Engineer: The target is a phage tail protein from Alteromonadaceae: MKPLPKLYTNSHYPLTLIYKDKDGVPIDITGYTAKLVIRRSLYTTPEIEKTATIGGLDGEITFTVEPADTVDILEADVDAAKYLMGAVMTDTAGKTLTILQSQIEVRRNIVQS

The starting binder is a nanobody, numbered sequentially along its chain: EVQLVESGGGLVQTGDSLRLSCAASGSDEEFDAMAWFRQAPGKQRELVARVIKSGREDYADFAKVRFTISRDTAKQTVYLQMSSLRPEDTAVYYCAVDLRVIRYWGQGTQVTVSS

The predicted pose of the binder on its target:
């Protein structure tokens, strides 16, 4: 599995996911909702939770982690750490589907001012 | 990591033709789809055309007659041939590629059509 790009603190990090059928054709997800969670472990409170913008007919699910979301994410003395990152989507009938189960490296941005 | 480089945008007159190119790199897998989107000022980004790995092409209604998407699989490059351009086609045109569940975006190339 190829690693996702690093998430630098105090930066925008856009992530676009596409919900597709088995042939790679995007599926109409109008009316769905989706949630992204970034957490240190499965047993801690999530550090970041974001709600998606839903693209409807194009199957597009967009999350944007903003600078304010990451200002205090890393502990003091820590320049980088790996976090769990997952996303779920809920259809119009309330059925929840996992659409991303991954890891992401969070790195302290050298440019702070 | 996937990198996209768009080229071919510019300022043209109504009725002109223009060909956009987008070279993708950073994947040894075939992309599930390659596409062009556009975003005019104050409007939401919209699909222009898409080609999926099977060869199927999908066009927005405004593009079906005047625009043609094509790809060079060996070069991992997608093209958009635009004909009979109109002022309402003025927008930033974005290349996008899908690799598995993730869509990657280019930085965009400006197309401006003067009357």
């Amino acid at each position: 599995m190829k690693p996702l790009p690093k998430l630098y603190t105090n930066s925008h990090y856009p992530l676009t996911l596409i919900y597709k059928d088995k042939d790679g054709v995007p599926i109409d997800i109008t009316g769905y909702t989706a949630k992204l969670v970034i957490r240190r472990s499965l047993y801690t409170t999530p550090e970041i939770e974001k709600t998606a913008t839903i693209g409807g007919l194009d199957g597009e699910i967009t999350f944007t982690v903003e600078p304010a979301d990451t200002v205090d994410i890393l502990e003091a003395d820590v320049d980088a750490a790996k976090y769990l990152m997952g996303a779920v989507m809920t259809d119009t009938a309330g059925k929840t589907l996992t659409i991303l189960q991954s890891q992401i490296e969070v790195r302290r941005n050298i440019v702070q001012s | 990591e996937v990198q996209l480089v768009e080229s071919g945008g510019g300022l043209v007159q109504t009725g002109d033709s223009l060909r956009l190119s987008c070279a993708a790199s950073g994947s040894d897998e075939e992309f599930d789809a390659m596409a062009w989107f556009r975003q005019a000022p104050g409007k939401q980004r919209e699909l222009v055309a898409r080609v999926i790995k099977s060869g199927r092409e999908d066009y927005a209604d405004f593009a079906k007659v005047r625009f043609t998407i094509s790809r060079d699989t060996a070069k991992q490059t997608v093209y958009l041939q635009m004909s009979s351009l109109r002022p309402e086609d003025t927008a930033v045109y974005y290349c996008a590629v899908d690799l598995r569940v993730i869509r990657y975006w280019g930085q965009g190339t400006q197309v401006t059509v003067s009357s």

Analyst: Every structure and binding outcome discussed here comes from computational prediction rather than measurement.

Engineer: Rate D98E in the binder's CDR3 as positive, negative, or null for predicted affinity.

Analyst: Positive, most likely. Asp98 only grazes the target's Ile18 and Lys20, whereas Glu98 rests against Ile18 and forms a salt bridge with Lys20. The charge is unchanged, so the extra methylene probably supplies the reach needed to meet the lysine. This design becomes the baseline.

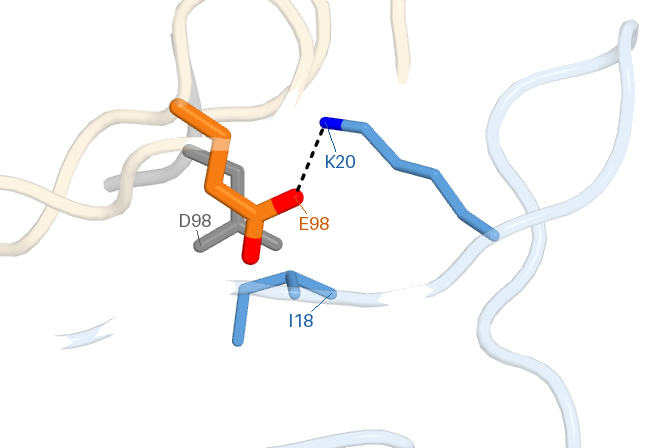
D98E is shown with the old side chain in gray, the new one in orange, and target residues Ile18 and Lys20 in blue. Dashes in these pictures mark polar contacts in a single prediction; some don't hold up in repeat predictions, and the text doesn't count them.

Engineer: Is binding preserved, improved, or reduced following L99V, next along CDR3?

Analyst: Preserved, by the predictions. Leu99 makes marginal contact with the target's Lys2, and the shorter Val99 settles against it. Meanwhile, the binder's Val101 loses its contact with target Leu17, so the gain and loss may cancel. The baseline keeps Leu99.

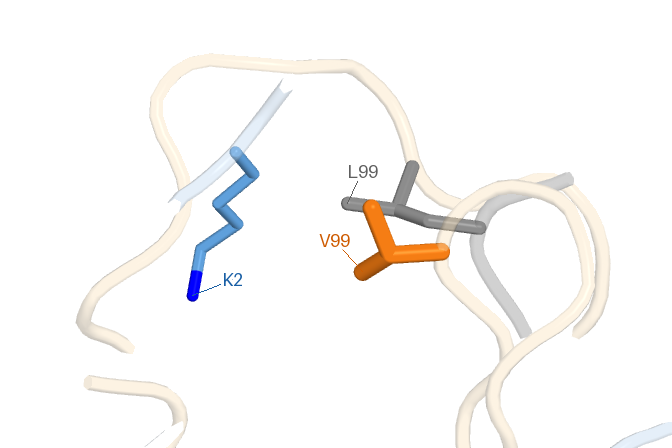
L99V is shown with target Lys2.

Engineer: What's the binding outcome of R100L, V101T and R103Y together in CDR3?

Analyst: A large predicted reduction. In the baseline, the backbone of Arg100 hydrogen-bonds to target Lys20, while Val101 touches target Leu17 and pairs backbones with Ile18. The binder's Arg103 pairs backbones with target Thr16, lies across Thr16 and Ile18, and forms a salt bridge with Glu60. The mutant cannot be placed reliably on the target. It gives up two positive charges and makes a hydrophobic position polar, but no single mutation can take the blame, and all three are dropped.

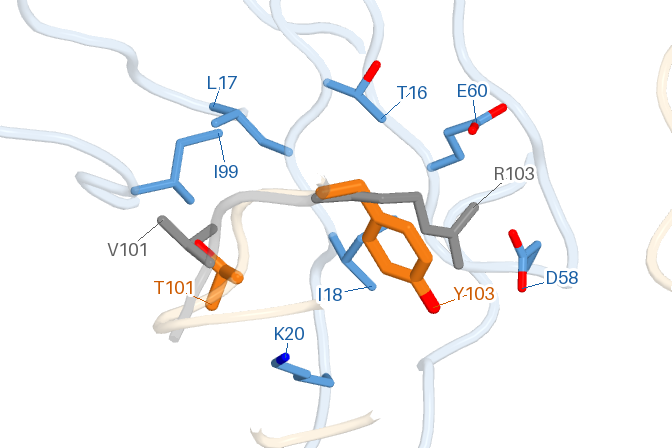
R103Y and V101T are laid onto the earlier pose, near target residues including Thr16, Leu17, Ile18 and Glu60.

Engineer: Assess whether R103H alone is likely to gain or lose affinity.

Analyst: It is predicted to lose a great deal, and no dependable binding arrangement emerges. Histidine is shorter than arginine and mostly uncharged at neutral pH, so it probably cannot both cover the target's Thr16 and Ile18 and pair with Glu60. Arg103 stays.

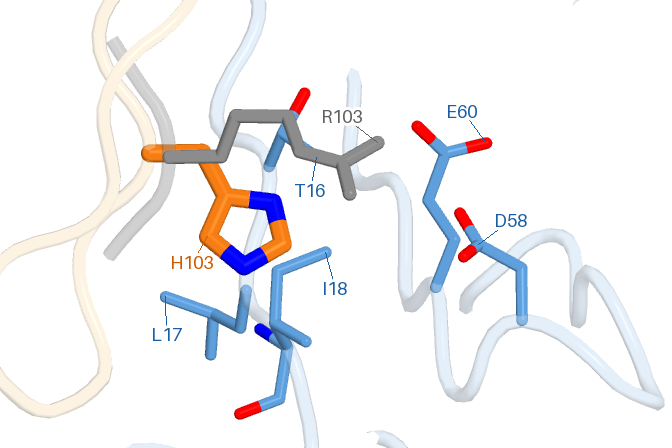
R103H is overlaid on the earlier pose with target Thr16, Leu17, Ile18, Asp58 and Glu60.

Engineer: How would you rate D32S in CDR1: positive, negative, or null?

Analyst: Negative for computed affinity. Asp32 forms a salt bridge with target Lys20, which Ser32 replaces with a hydrogen bond. The contact between binder Val101 and target Leu17 also disappears. A neutral hydroxyl is plausibly a weaker partner for the lysine than a carboxylate, and the baseline retains Asp32.

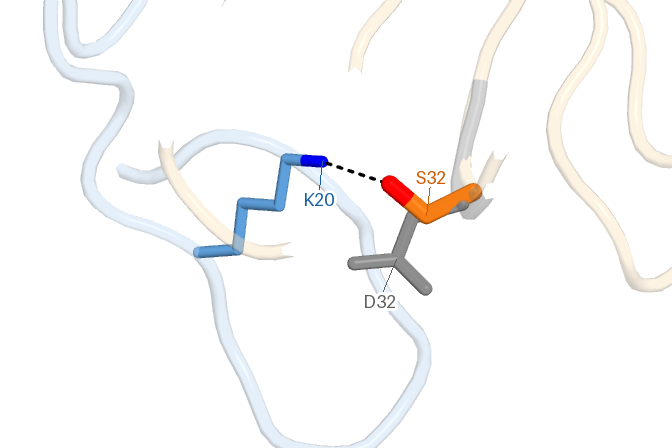
D32S is shown with target Lys20.

Engineer: Is binding preserved, improved, or reduced with D28Y in CDR1 plus R100Y and Y104E in CDR3?

Analyst: Sharply reduced, in the prediction. Beforehand, Asp28 has a salt bridge with target Lys2, the Arg100 backbone bonds to target Lys20, and Tyr104 brushes target Pro3, Leu4 and Pro5. Afterward, the complex is too uncertain to read contacts from. Each mutation alters a charge, and their effects cannot be separated. None is kept.

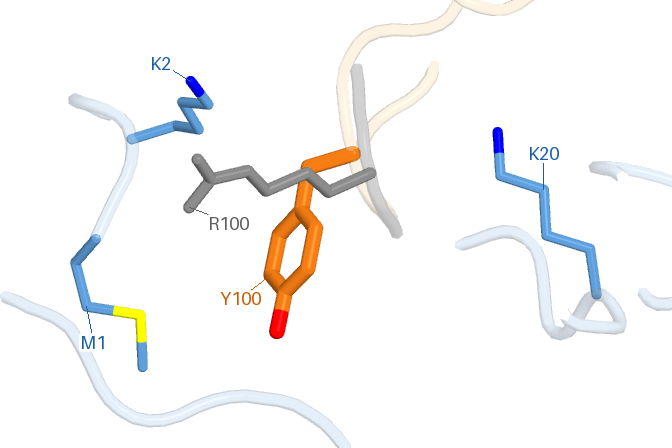
R100Y is shown with target Met1, Lys2 and Lys20.

Engineer: What's the binding outcome of R50N in CDR2?

Analyst: A steep reduction is expected. Arg50 leans on Pro26 in a target loop, and with asparagine the binder has no well-defined position. The much shorter side chain may be unable to reach that loop. The baseline is unchanged.

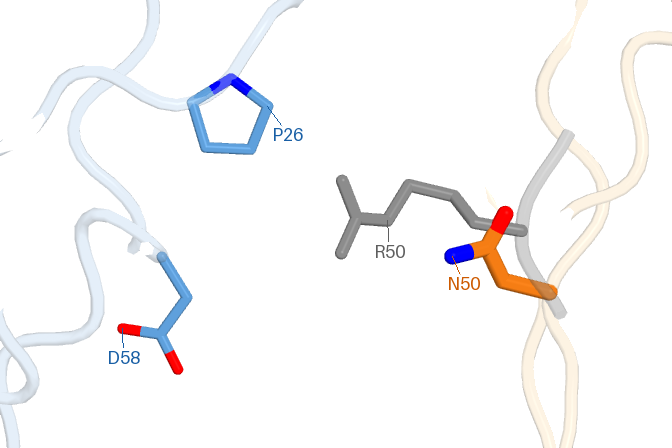
R50N is shown with target Pro26 and Asp58.

Engineer: Is R50Q likely to gain or lose affinity?

Analyst: Likely to lose it heavily, according to the modelling, again with no trustworthy complex. Glutamine is longer than asparagine, yet it cannot stand in for Arg50 either. That suggests a need for arginine's full reach, its charge, or both. Arg50 does pair with target Asp58 in the starting design, but its baseline contact with target Pro26 hardly explains so large a loss. Arg50 remains.

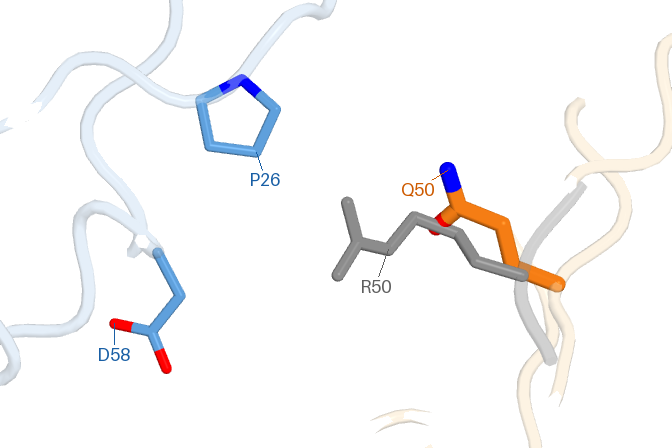
R50Q is shown with target Pro26 and Asp58.

Engineer: Back in CDR3, rate E98V as positive, negative, or null.

Analyst: Strongly negative for predicted affinity. Glu98 contacts target Ile18 and pairs with Lys20, while the valine design finds no convincing fit. Valine could suit an isoleucine neighbour, but it lacks the negative charge that both glutamate and the original aspartate place near the lysine, which may be what matters. Glu98 stays.

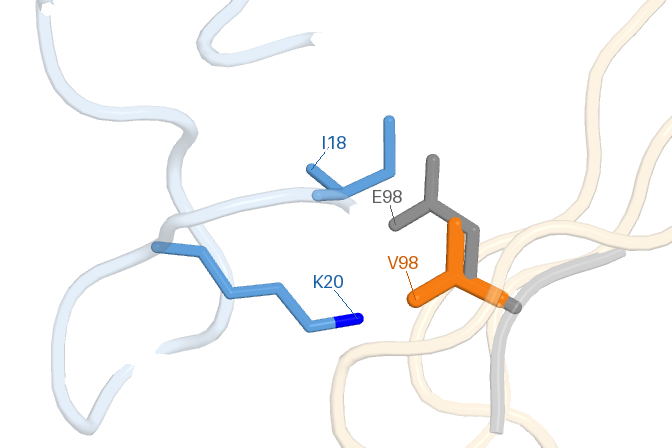
E98V is laid onto the earlier pose beside target Ile18 and Lys20.

Engineer: Is binding preserved, improved, or reduced following R103T?

Analyst: Greatly reduced, as computed, and the binder's placement becomes unreliable. Threonine is short, branched and neutral. Like histidine, it presumably cannot stretch over the target's Thr16 and Ile18 to bring a positive charge to Glu60. The mutation is discarded.

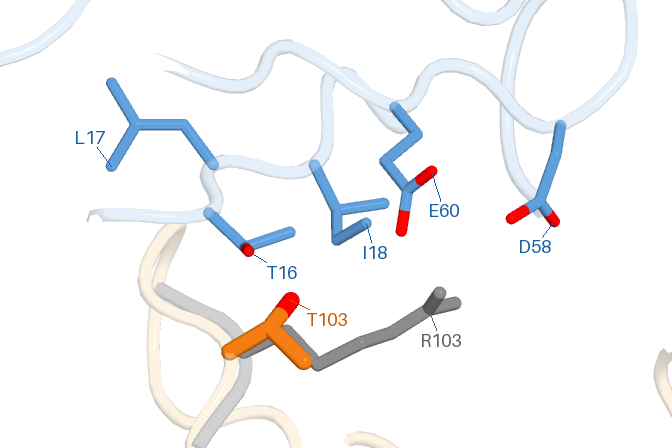
R103T is overlaid on the earlier pose with target Thr16, Leu17, Ile18, Asp58 and Glu60.

Engineer: What's the binding outcome of V101P in CDR3?

Analyst: A predicted improvement. Pro101 gives up valine's contact with target Leu17 but keeps the backbone hydrogen bond with Ile18, presumably through its carbonyl, since proline has no amide hydrogen. Elsewhere, binder Glu29 gains a salt bridge with target Lys2, and binder Leu99 settles against Lys2 and Pro3. Target Lys20 loses its bonds to binder Asp32 and the Arg100 backbone. Proline may stiffen the loop in a shape that suits the target's strand. This is the new baseline.

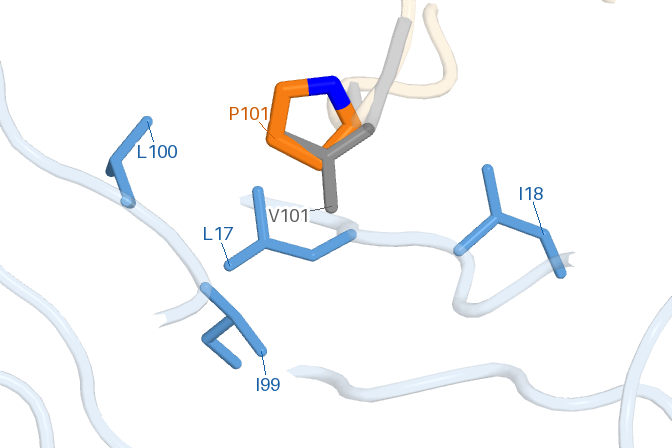
V101P is shown with target Leu17, Ile18, Ile99 and Leu100.

Engineer: Assess whether S27W in CDR1, with R100G and R103K in CDR3, is likely to gain or lose affinity.

Analyst: It is predicted to gain. Ser27 only skims target Pro3, whereas Trp27 lays its large ring against it. Arg100's hydrogen bond to the backbone of target Asp21 gives way to one from the Gly100 backbone to target Lys20. Lys103, long and positive like arginine, keeps the interactions with target Thr16, Ile18 and Glu60, and also nestles against Glu60.

Binder Arg50 gains a hydrogen bond to the backbone of target Gly24, though it now sits near the like charge of Lys20, and binder Glu29 loses its salt bridge with target Lys2. The credit cannot be assigned to any one mutation, and all three enter the baseline.

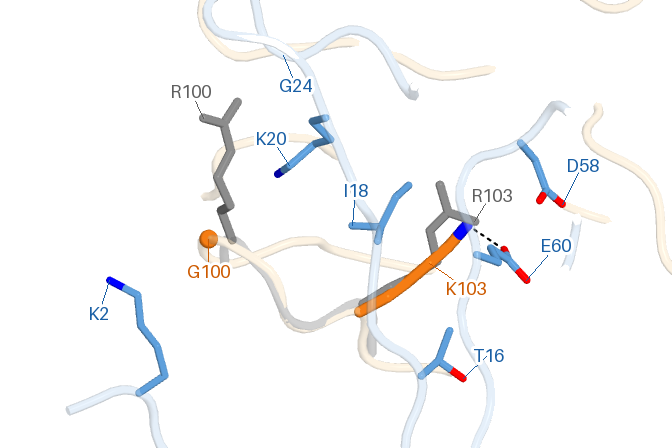
R103K and R100G are shown with target residues including Thr16, Ile18, Lys20 and Glu60.

Engineer: Rate G26P in the binder's CDR1 as positive, negative, or null.

Analyst: Negative for modelled affinity. Gly26 lightly touches target Pro3, and the proline replacing it makes no lasting contact. Binder Glu29 gains a contact with target Lys2, but binder Trp27, Leu99 and Tyr104 all lose interactions with Pro3. Glycine's flexibility may be what lets the surrounding residues gather there, and it stays in the baseline.

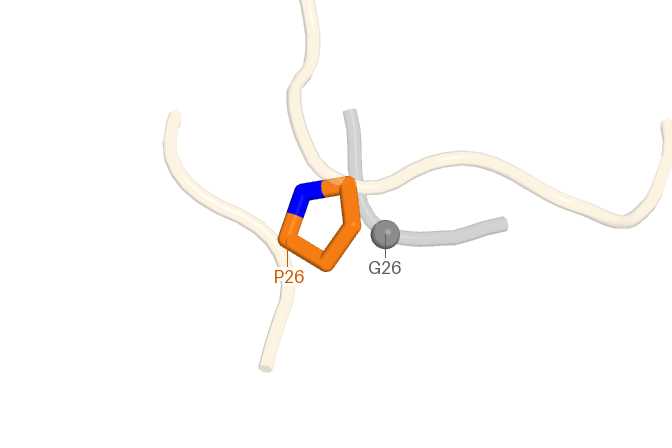
The binder's G26P is shown with no target residue close enough to be drawn.

Engineer: Is binding preserved, improved, or reduced following E98P?

Analyst: Severely reduced, the predictions say, with no credible bound arrangement. Proline removes the side chain that lies against target Ile18 and pairs with Lys20. It also constrains the backbone, although the valine result suggests that losing the acid could be enough. The baseline keeps Glu98.

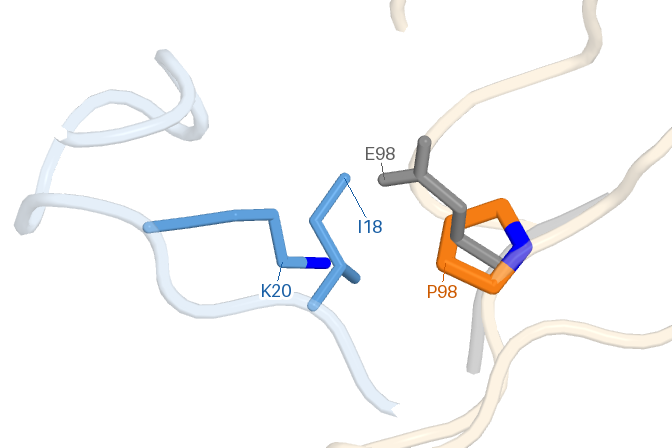
E98P is laid onto the earlier pose beside target Ile18 and Lys20.

Engineer: And what's the binding outcome of E98I?

Analyst: Another large computed reduction. Isoleucine offers more hydrophobic surface than valine for target Ile18, but still nothing for the charge on Lys20, and the binder cannot be positioned with confidence. All three nonpolar replacements point toward a need for an acid here, so Glu98 remains.

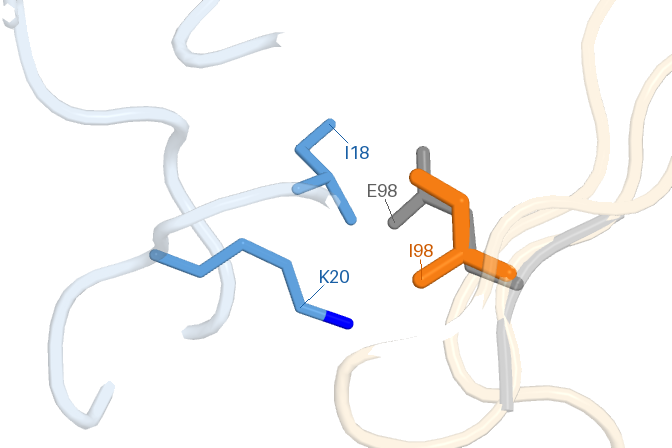
E98I is overlaid on the earlier pose with target Ile18 and Lys20.

Engineer: Is the L99E design likely to gain or lose affinity?

Analyst: It is expected to lose affinity. Leu99 now rests against target Lys2 and Pro3, while Glu99 holds no consistent contact, despite the nearby lysine. Pro3 also loses its contact with binder Trp27 and its backbone hydrogen bond with binder Tyr104. A carboxylate probably prefers water to this largely nonpolar cluster. Leu99 is retained.

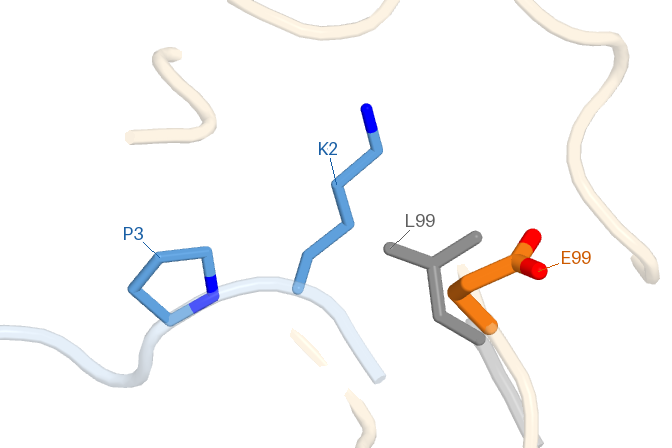
L99E is shown with target Lys2 and Pro3.

Engineer: Rate Y104I in CDR3 as positive, negative, or null for affinity.

Analyst: Positive, by the predictions. Tyr104 hydrogen-bonds to the backbone of target Pro3, which Ile104 merely brushes, so the local contacts do not explain the gain. Binder Leu99 also loses touch with target Lys2. However, the binder's N-terminus now engages: Glu1 pairs backbones with target Lys2, and Val2 does so with target Pro3 while resting against it. The smaller side chain may leave room for the two chain ends to meet. Y104I joins the baseline.

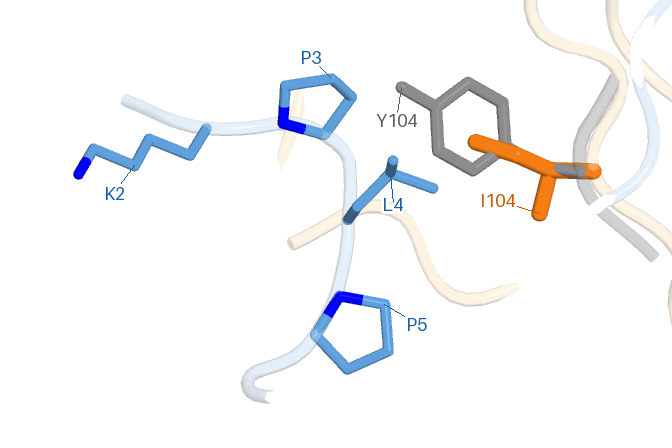
Y104I is shown with target Lys2, Pro3, Leu4 and Pro5.

Engineer: Is binding preserved, improved, or reduced following L99T?

Analyst: Preserved, as modelled. Thr99 sits against target Pro3 just as Leu99 does, possibly using its methyl group. Taken with valine and glutamate, this suggests that the position tolerates smaller neutral side chains better than a negative charge. With no clear gain, Leu99 stays.

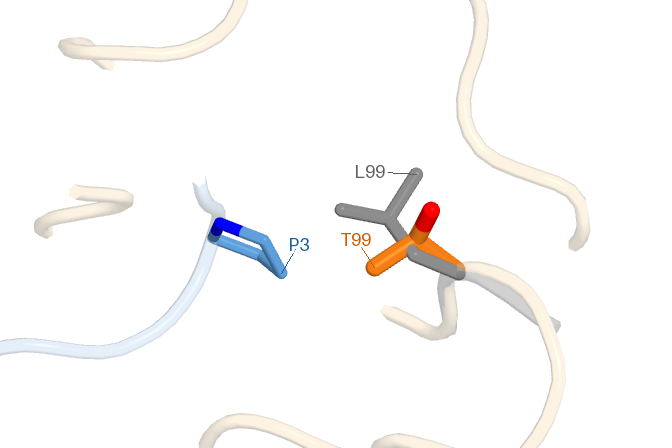
L99T is shown with target Pro3.

Engineer: Which design is best overall?

Analyst: The one carrying S27W, D98E, R100G, V101P, R103K and Y104I, which has a confidently modelled interface and is predicted to bind far better than the start: EVQLVESGGGLVQTGDSLRLSCAASGWDEEFDAMAWFRQAPGKQRELVARVIKSGREDYADFAKVRFTISRDTAKQTVYLQMSSLRPEDTAVYYCAVELGPIKIWGQGTQVTVSS

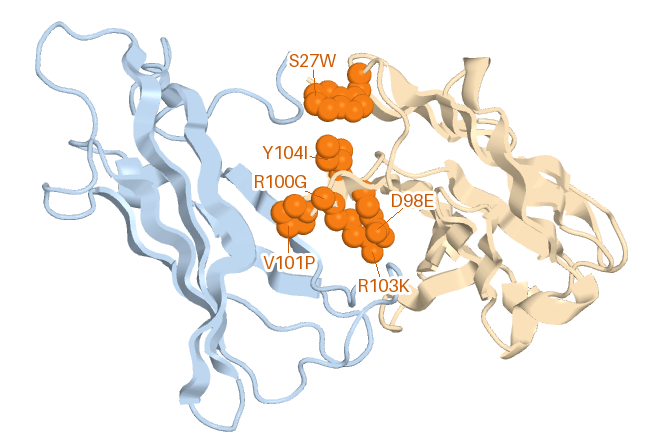
The whole final complex is shown with the target in pale blue, the binder in pale orange, and side chains that differ from the start as orange spheres.

Engineer: What does this target want from a binder?

Analyst: The predictions favor a CDR3 that pairs its backbone with the target strand at Thr16 and Ile18, with a complementary charge at each end. Binder position 98 calls for an acid, preferably glutamate, facing target Lys20. Position 103 calls for a long positive side chain, lysine or arginine, facing target Glu60. Between them, proline is favored at 101, and Ile102 meets the target's hydrophobic Leu4 and Leu100. Binder Trp105 adds a hydrogen bond to target Thr16, and binder Arg50 reaches the target loop at Gly24 and Pro26.

They also favor a mostly nonpolar surround for target Pro3, supplied by binder Val2, Trp27 and Leu99, with isoleucine preferred to tyrosine at 104. Trp27 and Gly100 fit this interface, though their individual worth is unknown.

On the binder, the predictions argue against nonpolar residues at 98, shorter neutral ones at 50 or 103, glutamate at 99 and proline at 26. Serine at 32 is also disfavored, at least while Asp32 pairs with target Lys20.